The target was a ferric uptake regulator of the Fur family, from Hyphomicrobiales.

Target sequence: MRDHANHNASGAEAPGDGNCQRDDVMARARAYATAKGLPFTAMRERVLTLVSTSHHPLTAYEIADRLSQTKKVQAVQVYRALDFLQEAGCIHRLAMRSSYFACDHRHAHGETVVFMVCSQCGVVQEAASALVGRGLRSAAKSSGFKPSHPIIEIEGTCAQCSERGD

Starting binder sequence: GMHVFVKVFRRGGEQWLNVVRKQDGRLVAEAEVSESDLRNERTAQKAVAASPKRHRQKHTSPRFVRDFARLILALVAFIQAN

Co-folded model of the target and the binder:
């Protein structure tokens, strides 16, 4: 017995453009190299690709290990690429974990950047807040601290892990 | 530079925060506070002052305690908004 199925319109309207951020990061790294008169080497591209597509931050040793599938990659080569990518503003180092992830440069001028890390799955969310930045500057005055480039790292349980009972 | 590390966890059915502030890699302040402690600035200040994370951690002036409590409140407001 055949079933009558209504054909539907072709694929639904495309959702938002979240993945464009990763393509933008690679383009920014290439533009930075060009502006500095430096080559954008295969190692720099491979490191940024790996870091920007990973679901969690990676240590330099984890990066070297994953890149060493056919030929051993030395940690010094990875650190040189990471230094370049940090200088280009394409990745951040999480001090709490000595690991790296790709960053979003859409932050407004003067905002303090906050990194939120899930202790269960390792996912990092990046956000910026002028309110937190103002609070930091006010709170630091009594200790004589003059803030430049404050870094805030928050570790907790993300919504997905909380829903699953982790 | 200044680094602030926050761990959010649950204890006794209540949300808790452990907040550590470092300056150039050196511990400057640490507090462990609950969501009940953070209902207003006065209770937050009391919780910061009473937080006994380390005996040798320098106890600071009332102004330092107030400023650290205000930072923690700003961080909580940020966490709740995100």
């Amino acid at each position: 017995m055949r079933d009558h199925a209504n054909h539907n319109a072709s694929g639904a309207e495309a959702p938002g453009d979240g993945n464009c951020q990763r393509d933008d990061v690679m383009a920014r790294a290439r533009a930075y190299a060009t502006a500095k008169g430096l080559p954008f080497t295969a190692m720099r591209e491979r490191v940024l690709t790996l870091v920007s597509t990973s679901h969690h931050p990676l240590t330099a040793y984890e990066i070297a290990d994953r890149l060493s599938q056919t030929k051993k990659v030395q940690a010094v080569q990875v650190y040189r690429a990471l230094d370049f990518l940090q200088e280009a503003g394409c990745i951040h180092r999480l001090a709490m974990r000595s690991s790296y992830f790709a960053c979003d440069h859409r932050h407004a001028h003067g905002e303090t950047v906050v990194f939120m890390v899930c202790s269960q799955c390792g996912v990092v969310q990046e956000a910026a807040s002028a309110l937190v930045g103002r609070g930091l500057r006010s709170a630091a005055k009594s200790s004589g601290f003059k803030p430049s480039h404050p870094i805030i790292e928050i570790e907790g349980t993300c919504a997905q892990c909380s829903e699953r009972g982790d | 530079g200044m680094h602030v590390f926050v761990k959010v966890f649950r204890r006794g059915g209540e949300q808790w925060l452990n907040v550590v502030r470092k300056q150039d890699g050196r511990l400057v302040a640490e507090a462990e506070v609950s969501e009940s402690d953070l209902r207003n600035e006065r209770t937050a200040q009391k919780a910061v002052a009473a937080s006994p994370k380390r005996h040798r951690q320098k106890h600071t002036s009332p102004r330092f305690v107030r400023d650290f409590a205000r930072l923690i409140l700003a961080l909580v407001a940020f966490i709740q908004a995100n």

All structures and effects described here were computed, and none has been confirmed by experiment.

For the binder substitution H3D, the predicted binding outlook was positive. In the first strand, H3 had rested against target I151. The aspartate kept that contact and added a hydrogen bond to the I151 backbone, which may explain the gain, although binder M2 lost its own backbone bond to that residue. H3D was carried forward.

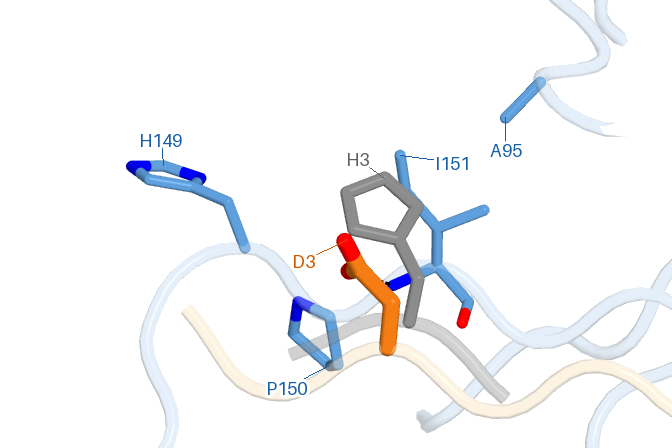
H3D is shown near target A95, H149, P150 and I151, with the old side chain in gray, the new one in orange and target residues in blue. These views use one predicted model apiece and draw its polar contacts as dashes; some don't hold up in repeat predictions, and the text doesn't count them.

The L71F variant was predicted to be an impaired binder relative to the best design so far. In the fourth helix, leucine had lain against target G135 and L136, and the larger ring also reached I152. Binder M2 regained its backbone bond while D3 lost its bond to target I151. These contacts did not clearly explain the decline.

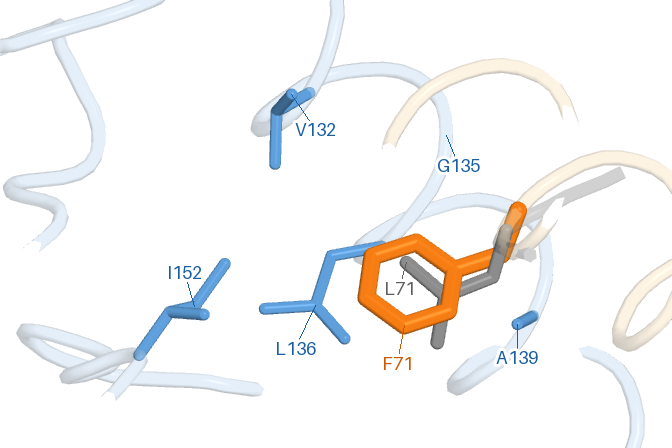
L71F is shown with target V132, G135, L136, A139 and I152.

P62R with L71F, in short, was expected to bind worse. Neither proline nor arginine at position 62, in the same helix, made steady contact with the target. F71 behaved as before, and binder V4 gained contact with target L136, but the arginine did not rescue the variant.

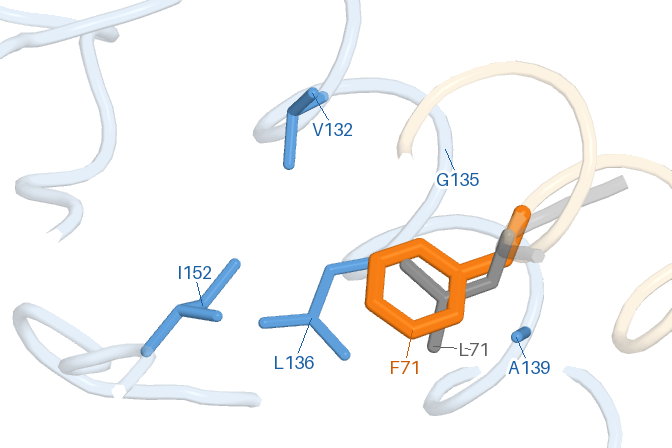
L71F is shown in the P62R variant, with target G135, L136 and I152.

With R21M and L71F, predicted affinity rose. In the second strand, R21 had hydrogen-bonded to target S143 and the backbone of A139, whereas methionine only grazed L136, A139, A140 and S143. F71 again reached target I152. Because L71F alone had fared worse, the gain pointed to R21M, perhaps because an uncharged chain better suited this largely nonpolar helix face. Both substitutions were kept.

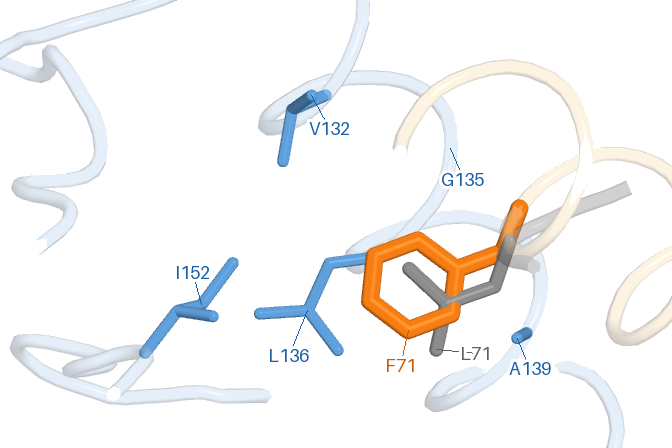
L71F is shown in the R21M variant, with target G135, L136 and I152.

In the presence of H59Y and F71L, modelled binding appeared unaffected. The loop residue H59 had hydrogen-bonded to the backbone of target S143, which tyrosine merely brushed. Binder positions 71 and 75 lost contact with target I152, while D3 recovered its bond to I151. The histidine's bond seemed dispensable, and the best design so far was unchanged.

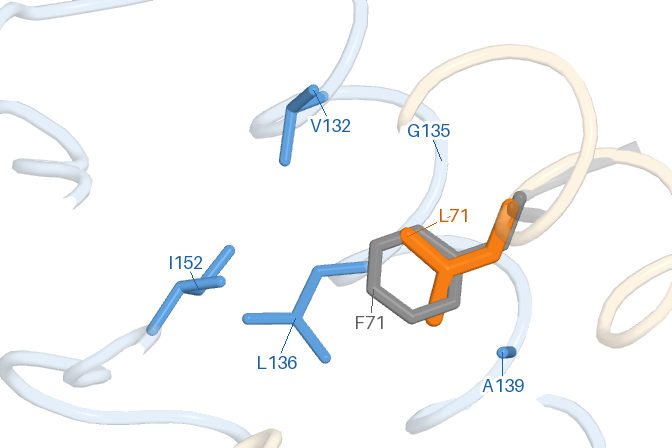
F71L is shown in the H59Y variant, with target G135, L136 and I152.

The predicted outlook for Q23Y with D67K was neutral. In the second strand, tyrosine met target F145 as glutamine had. In the fourth helix, lysine traded the aspartate's hydrogen bond to target S142 for one to S138. A serine hydroxyl can partner either charge, which may explain why the reversal was tolerated. Neither substitution was kept.

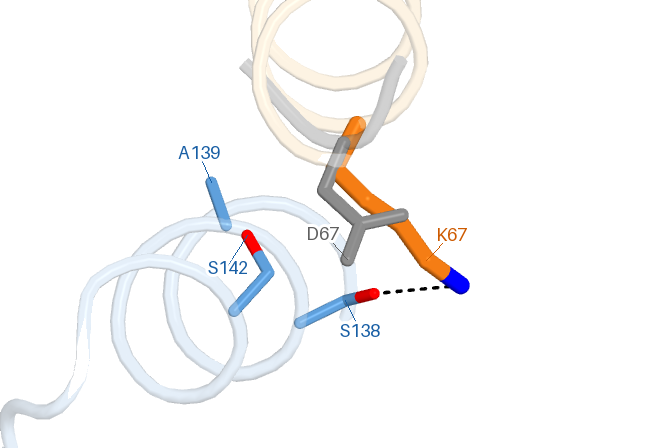
D67K is shown with target S138, A139 and S142.

The L75F variant was predicted to be a severely impaired binder. Leucine, in the fourth helix, had fitted against target V132 and I152. The ring left V132 and met V114 and I154 as well as I152, while binder A74 lost target V132 and binder F78 lost target M116. The site probably lacked room for a ring unless the helix shifted.

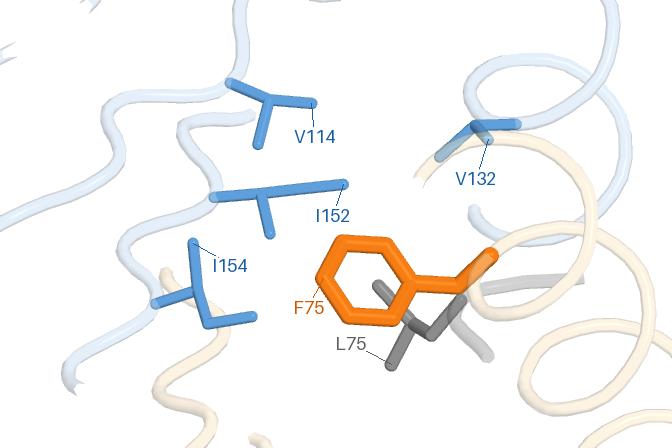
L75F is shown with target V114, V132, I152 and I154.

Q23W with F68W was expected to leave binding much the same. W23 extended the contact with target F145 to K146 and P147, while W68, in the fourth helix, only skimmed A139, as phenylalanine had. The added aromatic surface brought no evident benefit, and the pair was set aside.

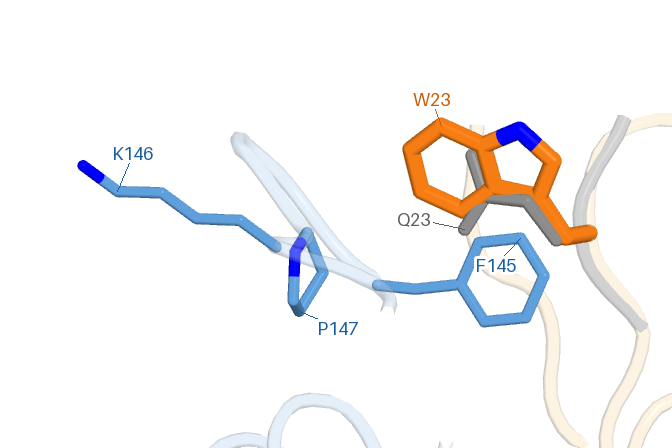
Q23W is shown with target F145, K146 and P147.

With V4A and F5D, predicted affinity fell. Both lay in the first strand, which paired with a strand of the target. A4 kept the backbone bonds to target I151 and E153 and the contacts with L136 and I152. F5 had covered target A95, M96 and E153, but aspartate retained only M96 and placed a negative charge near E153. Repulsion and reduced nonpolar burial were plausible causes, although the substitutions were not separated.

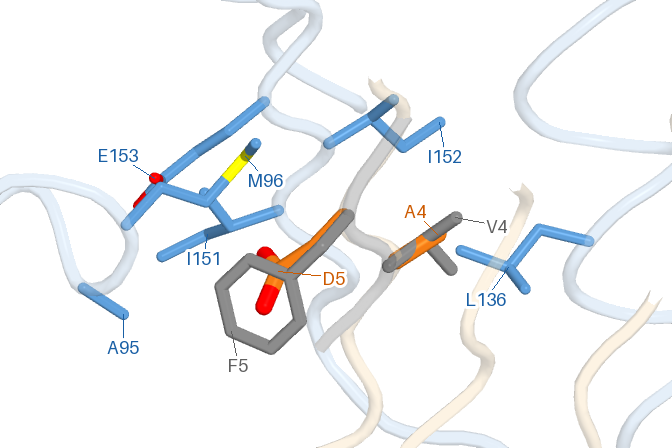
V4A and F5D are shown with target A95, M96, L136, I151, I152 and E153.

In the presence of F71L alone, modelled binding appeared unchanged. Binder positions 71 and 75 again lost target I152, and the hydrogen bond to target I151 passed from binder M2 to D3. With M21 present, leucine and phenylalanine thus seemed interchangeable, supporting R21M as the source of the earlier gain. F71 stayed.

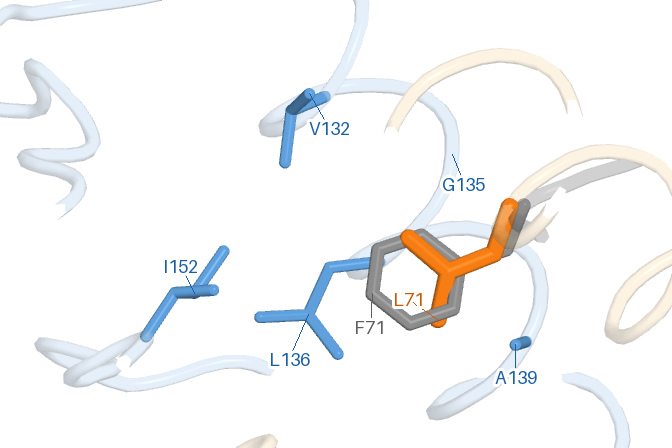
F71L is shown with target V132, G135, L136, A139 and I152.

For M2R with F71L, the predicted outlook was negative. At the start of the first strand, M2 had nestled against target A140, F145 and P147. Arginine kept the backbone bond to I151 but lost P147, and L71 gave up I152 as before. Since F71L alone had been neutral, the likely cause was the charge introduced into a nonpolar patch.

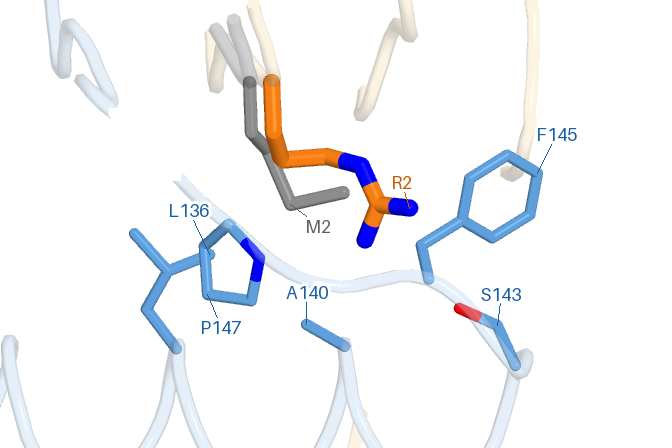
M2R is shown with target L136, A140, S143, F145 and P147.

The variant carrying R63K and F71Y was judged a greatly impaired binder in the prediction. Arginine and lysine at position 63, in the fourth helix, both had only marginal contact with target S142. Tyrosine kept the phenylalanine's contacts and added target V132, while binder L75 lost target I152. A hydroxyl among nonpolar residues may have been costly, but R63K could not be excluded.

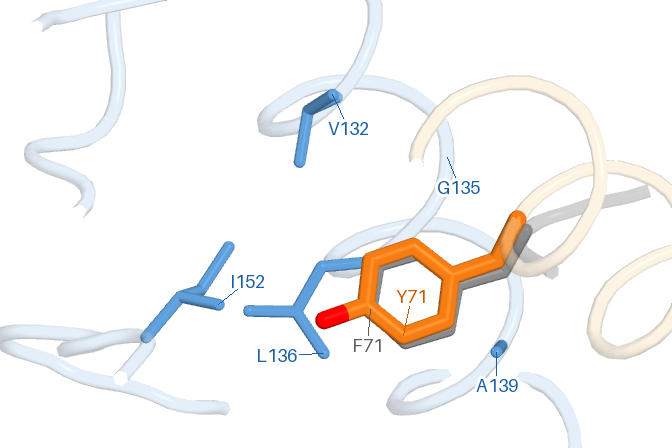
F71Y is shown with target V132, G135, L136 and I152.

Q23H with F78M was expected to bind better. Histidine preserved the contact with target F145. Near the end of the fourth helix, methionine kept the phenylalanine's contacts with target V114, S129 and V132 but gave up M116, A127 and I154, and binder I79 now reached M116. The flexible chain may have let the helix settle more comfortably, though neither substitution was tested alone. Both were carried forward.

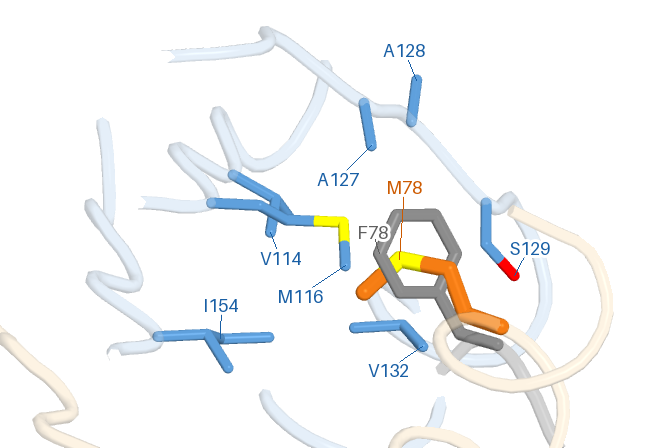
F78M is shown with target V114, M116, A127, S129, V132 and I154.

With V28L and F71K, predicted affinity dropped sharply, and the binder could not be placed reliably on the target. V28, in the third strand, had touched target F145, and F71 had lain against G135, L136 and I152. Burying a lysine there would be unfavorable, although the bulkier L28 might also have contributed.

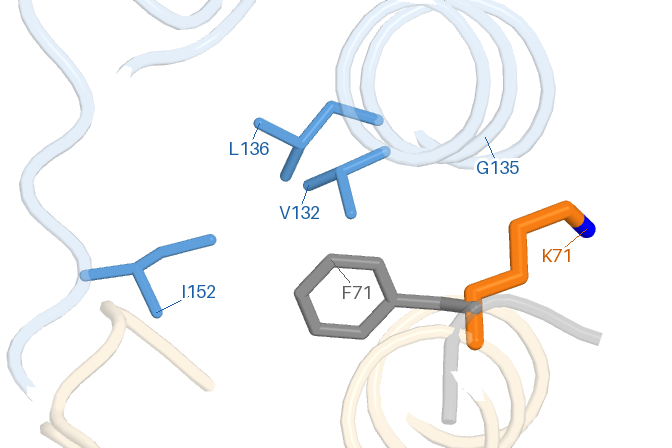
F71K is shown with target V132, G135, L136 and I152.

In the presence of F64T and A74P, modelled binding appeared greatly diminished. F64 had covered target A139, S142 and S143, which threonine scarcely reached. A74 had touched target L131 and V132, whereas proline made no steady contact, and binder D67 lost target S138 and A139. Both the missing ring and a proline distorting the fourth helix could have been responsible.

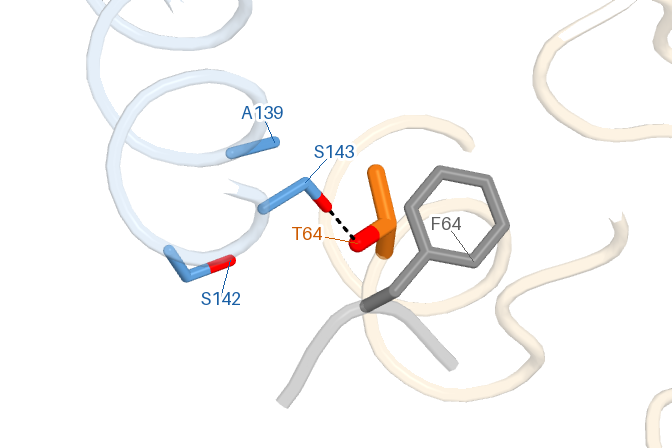
F64T is shown with target A139, S142 and S143, the old binder being laid onto the new pose.

The best design overall carried H3D, R21M, Q23H, L71F and F78M. It was predicted to bind far better than the starting binder, with a confidently modelled interface.

Final binder sequence: GMDVFVKVFRRGGEQWLNVVMKHDGRLVAEAEVSESDLRNERTAQKAVAASPKRHRQKHTSPRFVRDFARFILALVAMIQAN

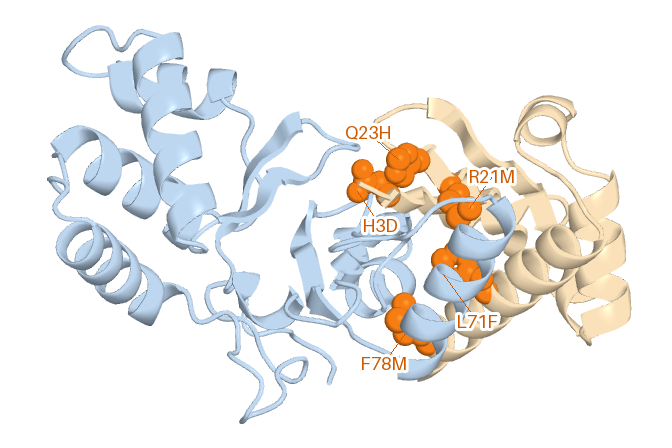
The final complex is shown with the target in pale blue, the binder in pale orange and side chains that differ from the start as orange spheres.

Overall, the predictions favored a binder that paired a strand with the target's edge and laid a helix on the adjoining nonpolar surface. Binder M2, V4, V6 and V8 supplied backbone bonds to target I151, E153 and E155. The favored side chains were methionine at binder position 2 against target F145 and P147, aspartate at 3, a ring at 5 over target A95 and M96, and methionine rather than arginine at 21.

Along the binder helix, the predictions favored phenylalanine at 64, leucine or phenylalanine at 71, alanine at 74 and leucine at 75, together covering the target helix from L131 to S143 and reaching I152. Methionine at 78 was favored in combination with histidine at 23, and positions 23, 59, 67 and 68 appeared tolerant. The clearest things to avoid were a ring at binder position 75 and arginine at 2. Paired substitutions also argued, less directly, against an acid facing target E153, a hydroxyl or charge at binder position 71, and proline at 74.